# Substitutions in a minibinder against a RidA family protein

The target is a RidA family protein from Pseudomonadota.

Target sequence: MSSIVFHRAPSAAPPPPSARYSHAVEAGGWLYVTGQLPVDPDAPDHPLPEGIEAQAQLCFRNLERIVEHAGFALSNTVFVRIYLREFDADYTDFNRVYDRYFDDAARLPARTTIGVAQLGRNARVEIDAVLHAVR

Starting binder sequence: RDLARRASEEAAALLEEALERLRERYPDPTDVRDYPYTYRYGGKNYARLLLLFRAGGRNRVLPQPAVELD

Structure prediction before any mutation:
Amino acid sequence: MSSIVFHRAPSAAPPPPSARYSHAVEAGGWLYVTGQLPVDPDAPDHPLPEGIEAQAQLCFRNLERIVEHAGFALSNTVFVRIYLREFDADYTDFNRVYDRYFDDAARLPARTTIGVAQLGRNARVEIDAVLHAVR
Amino acid sequence: RDLARRASEEAAALLEEALERLRERYPDPTDVRDYPYTYRYGGKNYARLLLLFRAGGRNRVLPQPAVELD
């Protein structure tokens, strides 16, 4: 028998209780993580850093906070989605950051990367993920 | 001018404080880089600093508290 756990991480972005969704939902060893903007949860209303590299690193930090709260690690990622507001300008530099987070060629997650017309907070990037681990 | 010098001094002070916080939390960080930026919020000017580094075999970013300028 499995249960569904609706995770709300105290230090994650967006900070509770401002979000009308869970940071992640867990069932049967699967974890579905909400899309992360490059927001600092300790100053959530302040403007984002300008560049794609700083924004991507903040997105990954926000993902790590949520997945670690749920007892997972980013290395458990099986599928990742990347939303770029400025695809042509940012794709190469984004991948430079991405490759530092997924650096094991034998365990690369499946990935979708698309350009989008707009993201929340006028962000350059948003990232969501699906993880799996036997817990 | 004096504004440029004051901005440079503020950035240096922010970096010194950030490095102290980094070492308090992470005893052996490597590949440390800083990413300073400024912005306007609520009618005031601010500076923020991100530290980008590796610790415990992982990439990390440590945002510092925003500092009001002027």

All structures and changes in binding described here are computed predictions, not laboratory measurements.

1. Does Y41F, in the binder's first strand, damage predicted binding? It doesn't; predicted binding improves, and this candidate becomes the incumbent. Phenylalanine rests against the target's loop residues D45, H46 and P47, just as tyrosine does, so the ring appears sufficient without its hydroxyl. Elsewhere, binder R33 comes near the like-charged target R100. The contacts do not explain the gain.

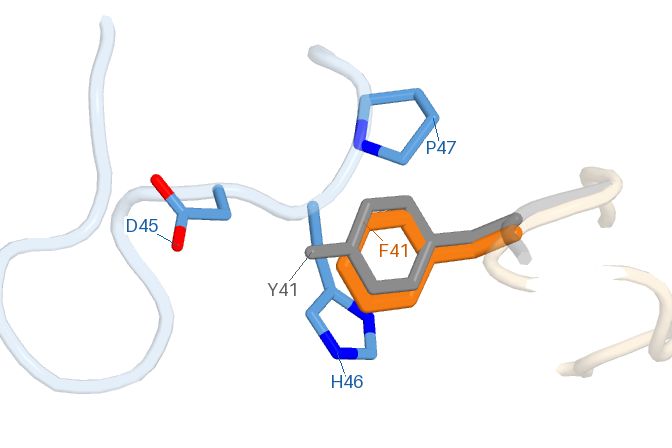
Y41F beside target D45, H46 and P47, with the old side chain in gray, the new one in orange and target residues in blue. Dashes in these pictures mark polar contacts in a single prediction; a bond that most other predictions lack is treated as absent in the text.

2. Are the incumbent and a candidate with P63L, in the third strand, predicted to bind about equally? No, the candidate is predicted to bind worse and is set aside. The proline lies against target D40 and R61, whereas with leucine the binder cannot be placed reliably. Proline's compact ring and restricted backbone may both suit this spot.

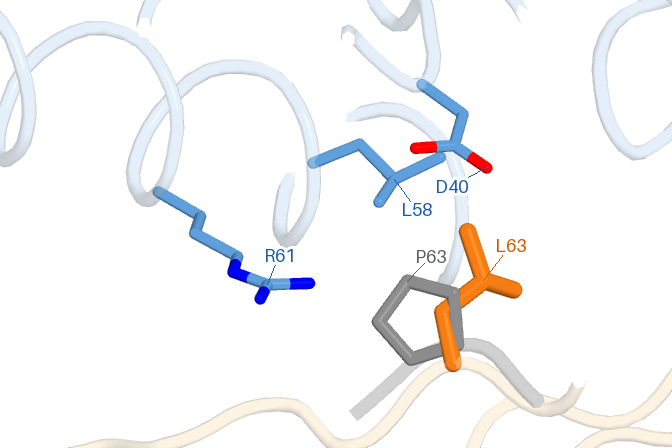
P63L with target D40, L58 and R61.

3. Would V32A, in a binder loop, impair recognition of the target? Yes, predicted recognition is greatly impaired, and V32 stays. The valine has no lasting contact with the target, yet the alanine candidate has no dependable binding position. Contacts cannot account for this, though valine may help support the binder's own fold.

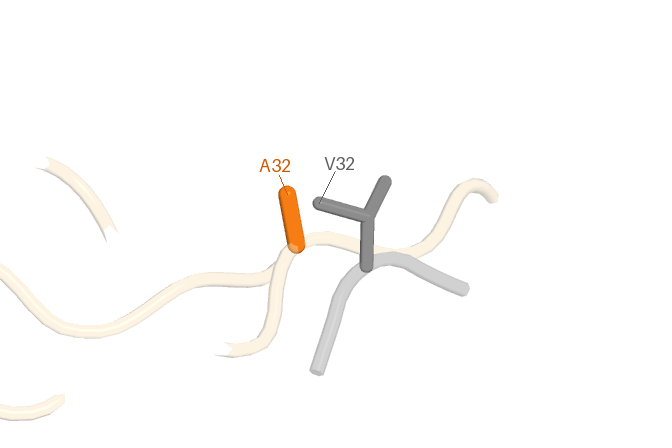
V32A, with no target residue near enough to be drawn.

4. Is it true that V61L, in the third strand, strengthens predicted binding? No, predicted binding gets far weaker, and the incumbent stands. Valine sits against Q57, L58 and R61 on a target helix, while the leucine candidate's placement is uncertain. Both side chains are hydrophobic, so shape probably matters: valine is shorter, and its branching next to the backbone favors a strand.

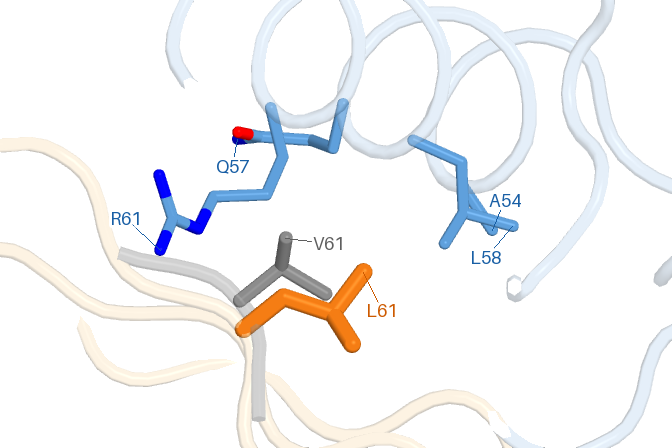
V61L with target A54, Q57, L58 and R61.

5. Does R58E, in the third strand, make this a weaker binder in the predictions? Yes, it is predicted to be far weaker, so the arginine is kept. Binder R58 forms salt bridges with target E64 and E68, and with glutamate no trustworthy complex emerges. Reversing the charge probably turns attraction to this acidic patch into repulsion.

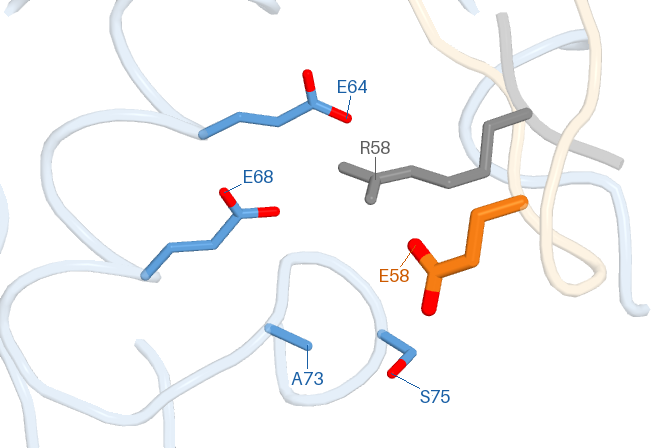
R58E with target E64, E68, A73 and S75.

6. Is L52E, in the second strand, likely to hurt the interaction? No, it is predicted to help greatly, and it joins Y41F in the incumbent. Leucine simply rests against target Q57. Glutamate keeps that contact, adds a hydrogen bond to Q57, and lies against target R100, forming a salt bridge. An acidic side chain plausibly suits these polar neighbors better than a hydrocarbon does.

Nearby contacts shift too. Binder Y35 leaves target P49 and the G51 backbone to lean on E53 and hydrogen-bond with Q57. Binder R33 loses a salt bridge to target E53 and settles against R100. This rearrangement may contribute to the gain.

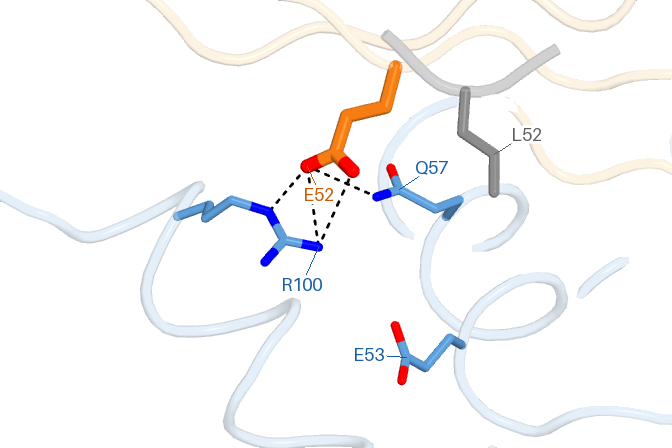
L52E with target E53, Q57 and R100.

7. Does N59T, in the third strand, damage predicted binding? It does; predicted binding suffers badly, and N59 remains. Both side chains contact target R100 and Y101, and threonine even adds a hydrogen bond to the R100 backbone. However, binder Y35 loses its packing with target E53 and A54 and its hydrogen bond to Q57. The cost may therefore arise away from the substituted position.

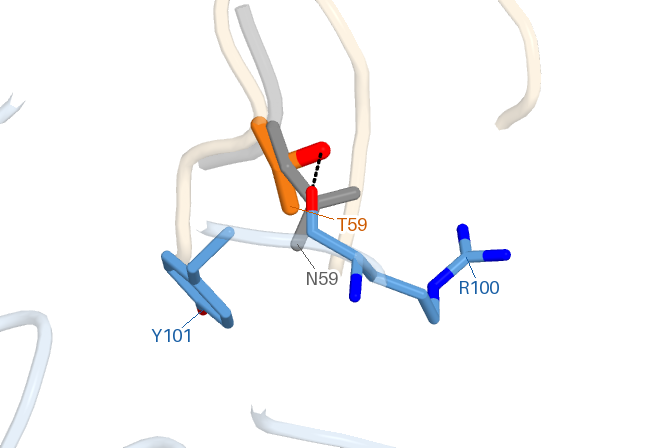
N59T with target R100 and Y101.

8. Is a candidate with Y35S, in the first strand, expected to bind about as well as the incumbent? No, it is expected to bind far worse and is dropped. Tyrosine lies across target E53, A54 and Q57 and hydrogen-bonds to Q57 and R100. Serine retains only the bond to Q57, probably because it is too small to span this surface. Binder L50 gains contact with target Q57, and binder V61 gains a backbone hydrogen bond to target R61, but these evidently do not compensate.

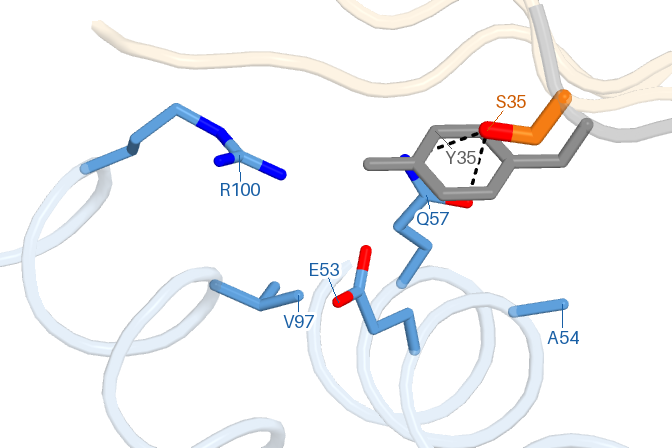
Y35S with target E53, A54, Q57, V97 and R100.

9. Would L50I, in the second strand, impair recognition? Yes, modelled recognition is impaired, and leucine stays. L50 touches target A54 and L58, whereas isoleucine reaches only L58. The side chains are isomers, which suggests that moving the branch toward the backbone spoils the fit against A54.

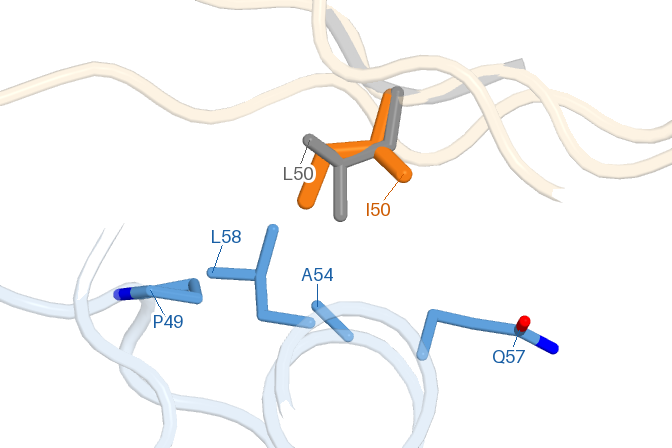
L50I with target P49, A54, Q57 and L58.

10. Is it true that P63L strengthens predicted binding when the incumbent carries both Y41F and L52E? No, predicted binding gets far weaker, and proline is retained. Here P63 nestles against target L58 and R61, and leucine again leaves the binder's position in doubt. A loss in both backgrounds suggests a preference for proline's shape or rigidity.

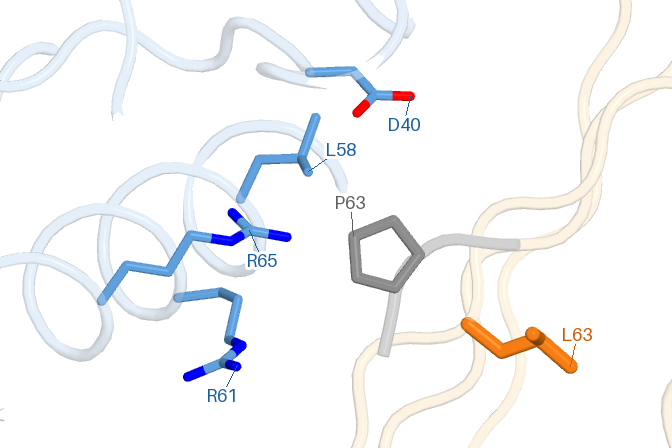
P63L with target D40, L58, R61 and R65.

11. Does R58K make the binder's predicted hold on the target weaker? Yes, the predicted hold is far weaker, and the incumbent is unchanged. Arginine forms a salt bridge with target E68, which lysine only grazes. Binder R60 also loses its bridges to target E64 and E68. Binder V61 gains a backbone hydrogen bond to target R61, and binder R25 no longer sits near that like charge, but neither change rescues the candidate. Together with R58E, this suggests a need for arginine's reach and broad charged tip, beyond positive charge alone.

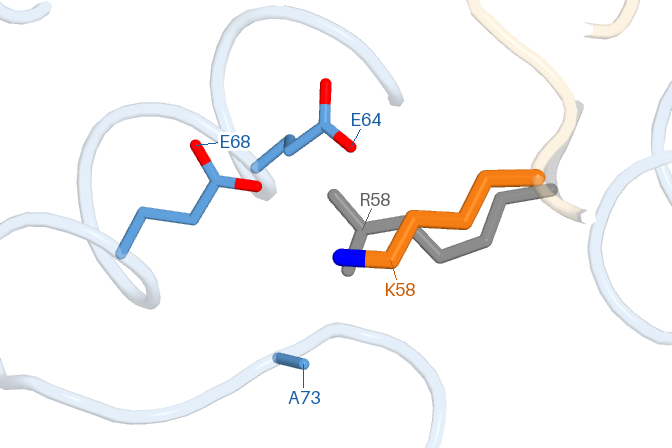
R58K with target E64, E68 and A73.

12. Is R60Y, in the third strand, likely to hurt the interaction? Yes, it is predicted to hurt severely and is not adopted. Binder R60 makes salt bridges with target E64 and E68, while the tyrosine candidate finds no reliable arrangement on the target. A neutral aromatic ring is probably a poor replacement for a flexible cation facing these carboxylates.

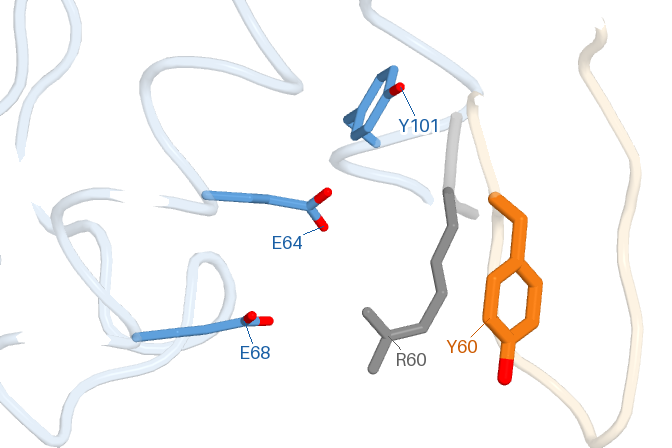
R60Y with target E64, E68 and Y101.

13. Does R60E damage predicted binding? It does; predicted binding falls sharply, and R60 stays. Glutamate puts a negative charge where arginine pairs with target E64 and E68, and the modelled complex becomes uncertain. Repulsion may contribute, but since neutral tyrosine also fares badly, losing arginine's salt bridges may be enough.

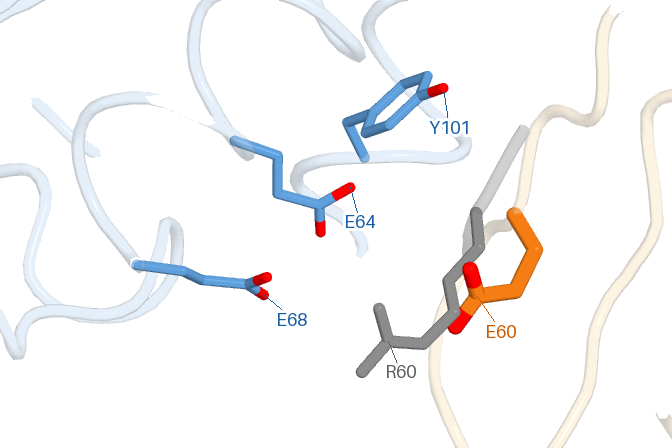
R60E with target E64, E68 and Y101.

14. Are the V61N candidate and the incumbent predicted to bind about equally? No, the candidate is predicted to bind far worse and is discarded. In this incumbent, valine contacts target Q57 and R61. Asparagine could in principle hydrogen-bond with either, yet it yields no convincing placement. Taken with V61L, this points to a need for a side chain that is both compact and nonpolar.

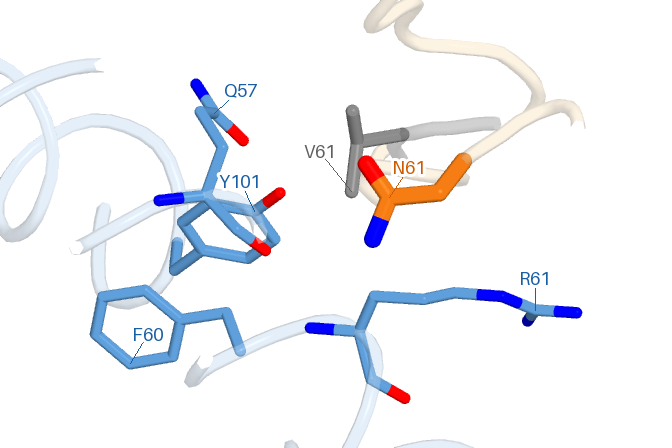
V61N, overlaid on the incumbent's pose, with target Q57, F60, R61 and Y101.

15. Would R54A, in the second strand, impair recognition? Yes, predicted recognition is severely impaired, so R54 is kept. The arginine forms a salt bridge with D103 in a target loop. Alanine has neither the charge nor the length to do so, and the candidate cannot be positioned with confidence. The bridge may help anchor this part of the binder.

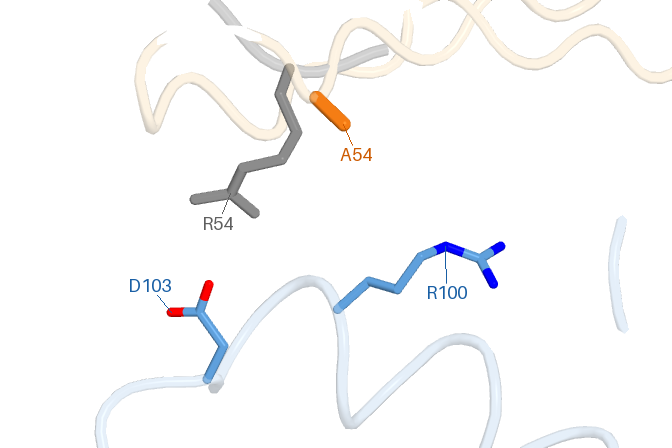
R54A with target R100 and D103.

16. Is it true that Y35F strengthens predicted binding? No, predicted binding gets far weaker, and tyrosine remains. Y35 covers target E53, A54 and Q57 and hydrogen-bonds to Q57 and R100. Phenylalanine lacks those bonds and only brushes E53 and Q57. Serine offers a hydroxyl without the ring, and phenylalanine a ring without the hydroxyl, so the position appears to need both.

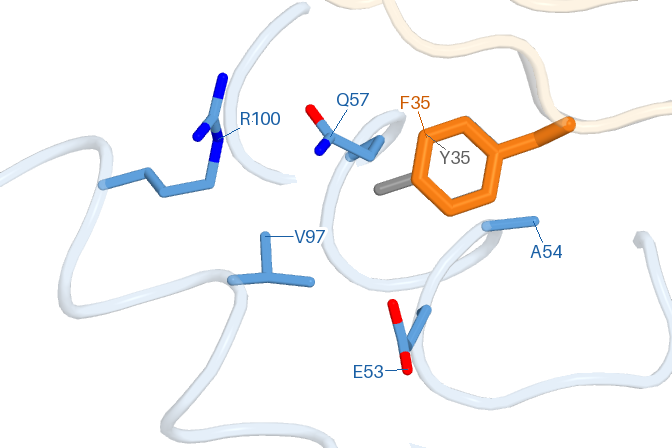
Y35F with target E53, A54, Q57, V97 and R100.

17. Does L62E, in the third strand, make this a weaker binder in the predictions? Yes, it is predicted to be weaker, and the incumbent holds. Leucine makes only glancing contact with target R61, whereas glutamate forms a salt bridge with it, and binder V61 adds a backbone hydrogen bond to the same residue. However, binder R60 loses its bridge to target E68. That loss may outweigh the gains, although the contacts do not settle the matter.

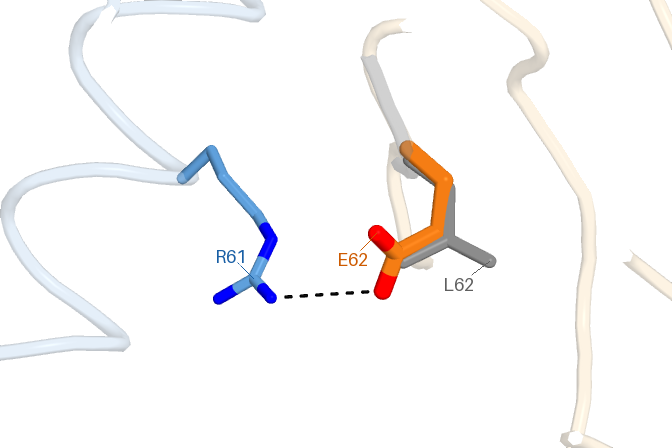
L62E with target R61.

18. Is A66E, in a binder loop, likely to hurt the interaction? Yes, the predicted harm is large, and alanine stays. A66 only skims target H46, and with glutamate the binder has no well-defined position. So slight a contact explains little, though a larger, charged side chain may be hard to accommodate beside this target loop.

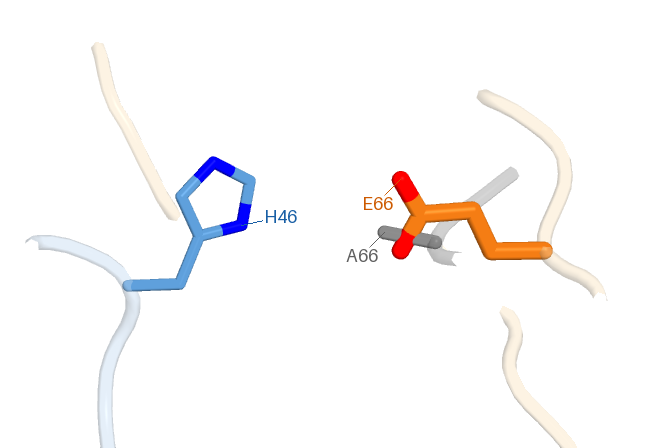
A66E, overlaid on the incumbent's pose, with target H46.

The best design overall carries Y41F and L52E. It is predicted to bind far better than the starting binder, and its interface is modelled with confidence.

Final binder sequence: RDLARRASEEAAALLEEALERLRERYPDPTDVRDYPYTYRFGGKNYARLLLEFRAGGRNRVLPQPAVELD

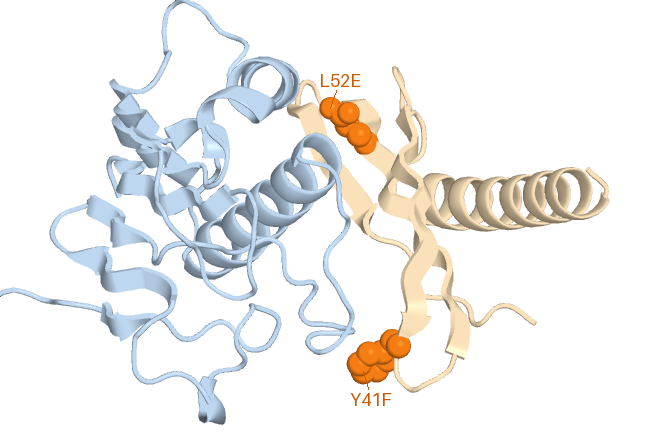
The whole final complex, with the target in pale blue, the binder in pale orange and the substituted side chains F41 and E52 as orange spheres.

Against this target, the predictions favor strands that match each local charge. Glutamate at binder position 52 gives the largest predicted gain and engages target Q57 and R100. Arginine is favored at binder positions 58 and 60, facing the target's E64 and E68 patch, and at 54, facing target D103.

They also favor closely fitted shapes. Binder position 35 prefers tyrosine, apparently for both packing and hydrogen bonding, while phenylalanine does better at 41, against the target's D45 to P47 loop. Along the target helix bearing A54, Q57, L58 and R61, the preferred binder residues are L50, V61 and P63. Binder N59 is preferred to threonine beside target R100 and Y101.

The predictions argue against removing or reversing those arginine charges, and against assuming that similar side chains, such as lysine and arginine or isoleucine and leucine, are interchangeable. They disfavor glutamate at binder positions 62 and 66, even though it adds a salt bridge at 62. They also favor keeping binder V32, despite its lack of steady contact with the target.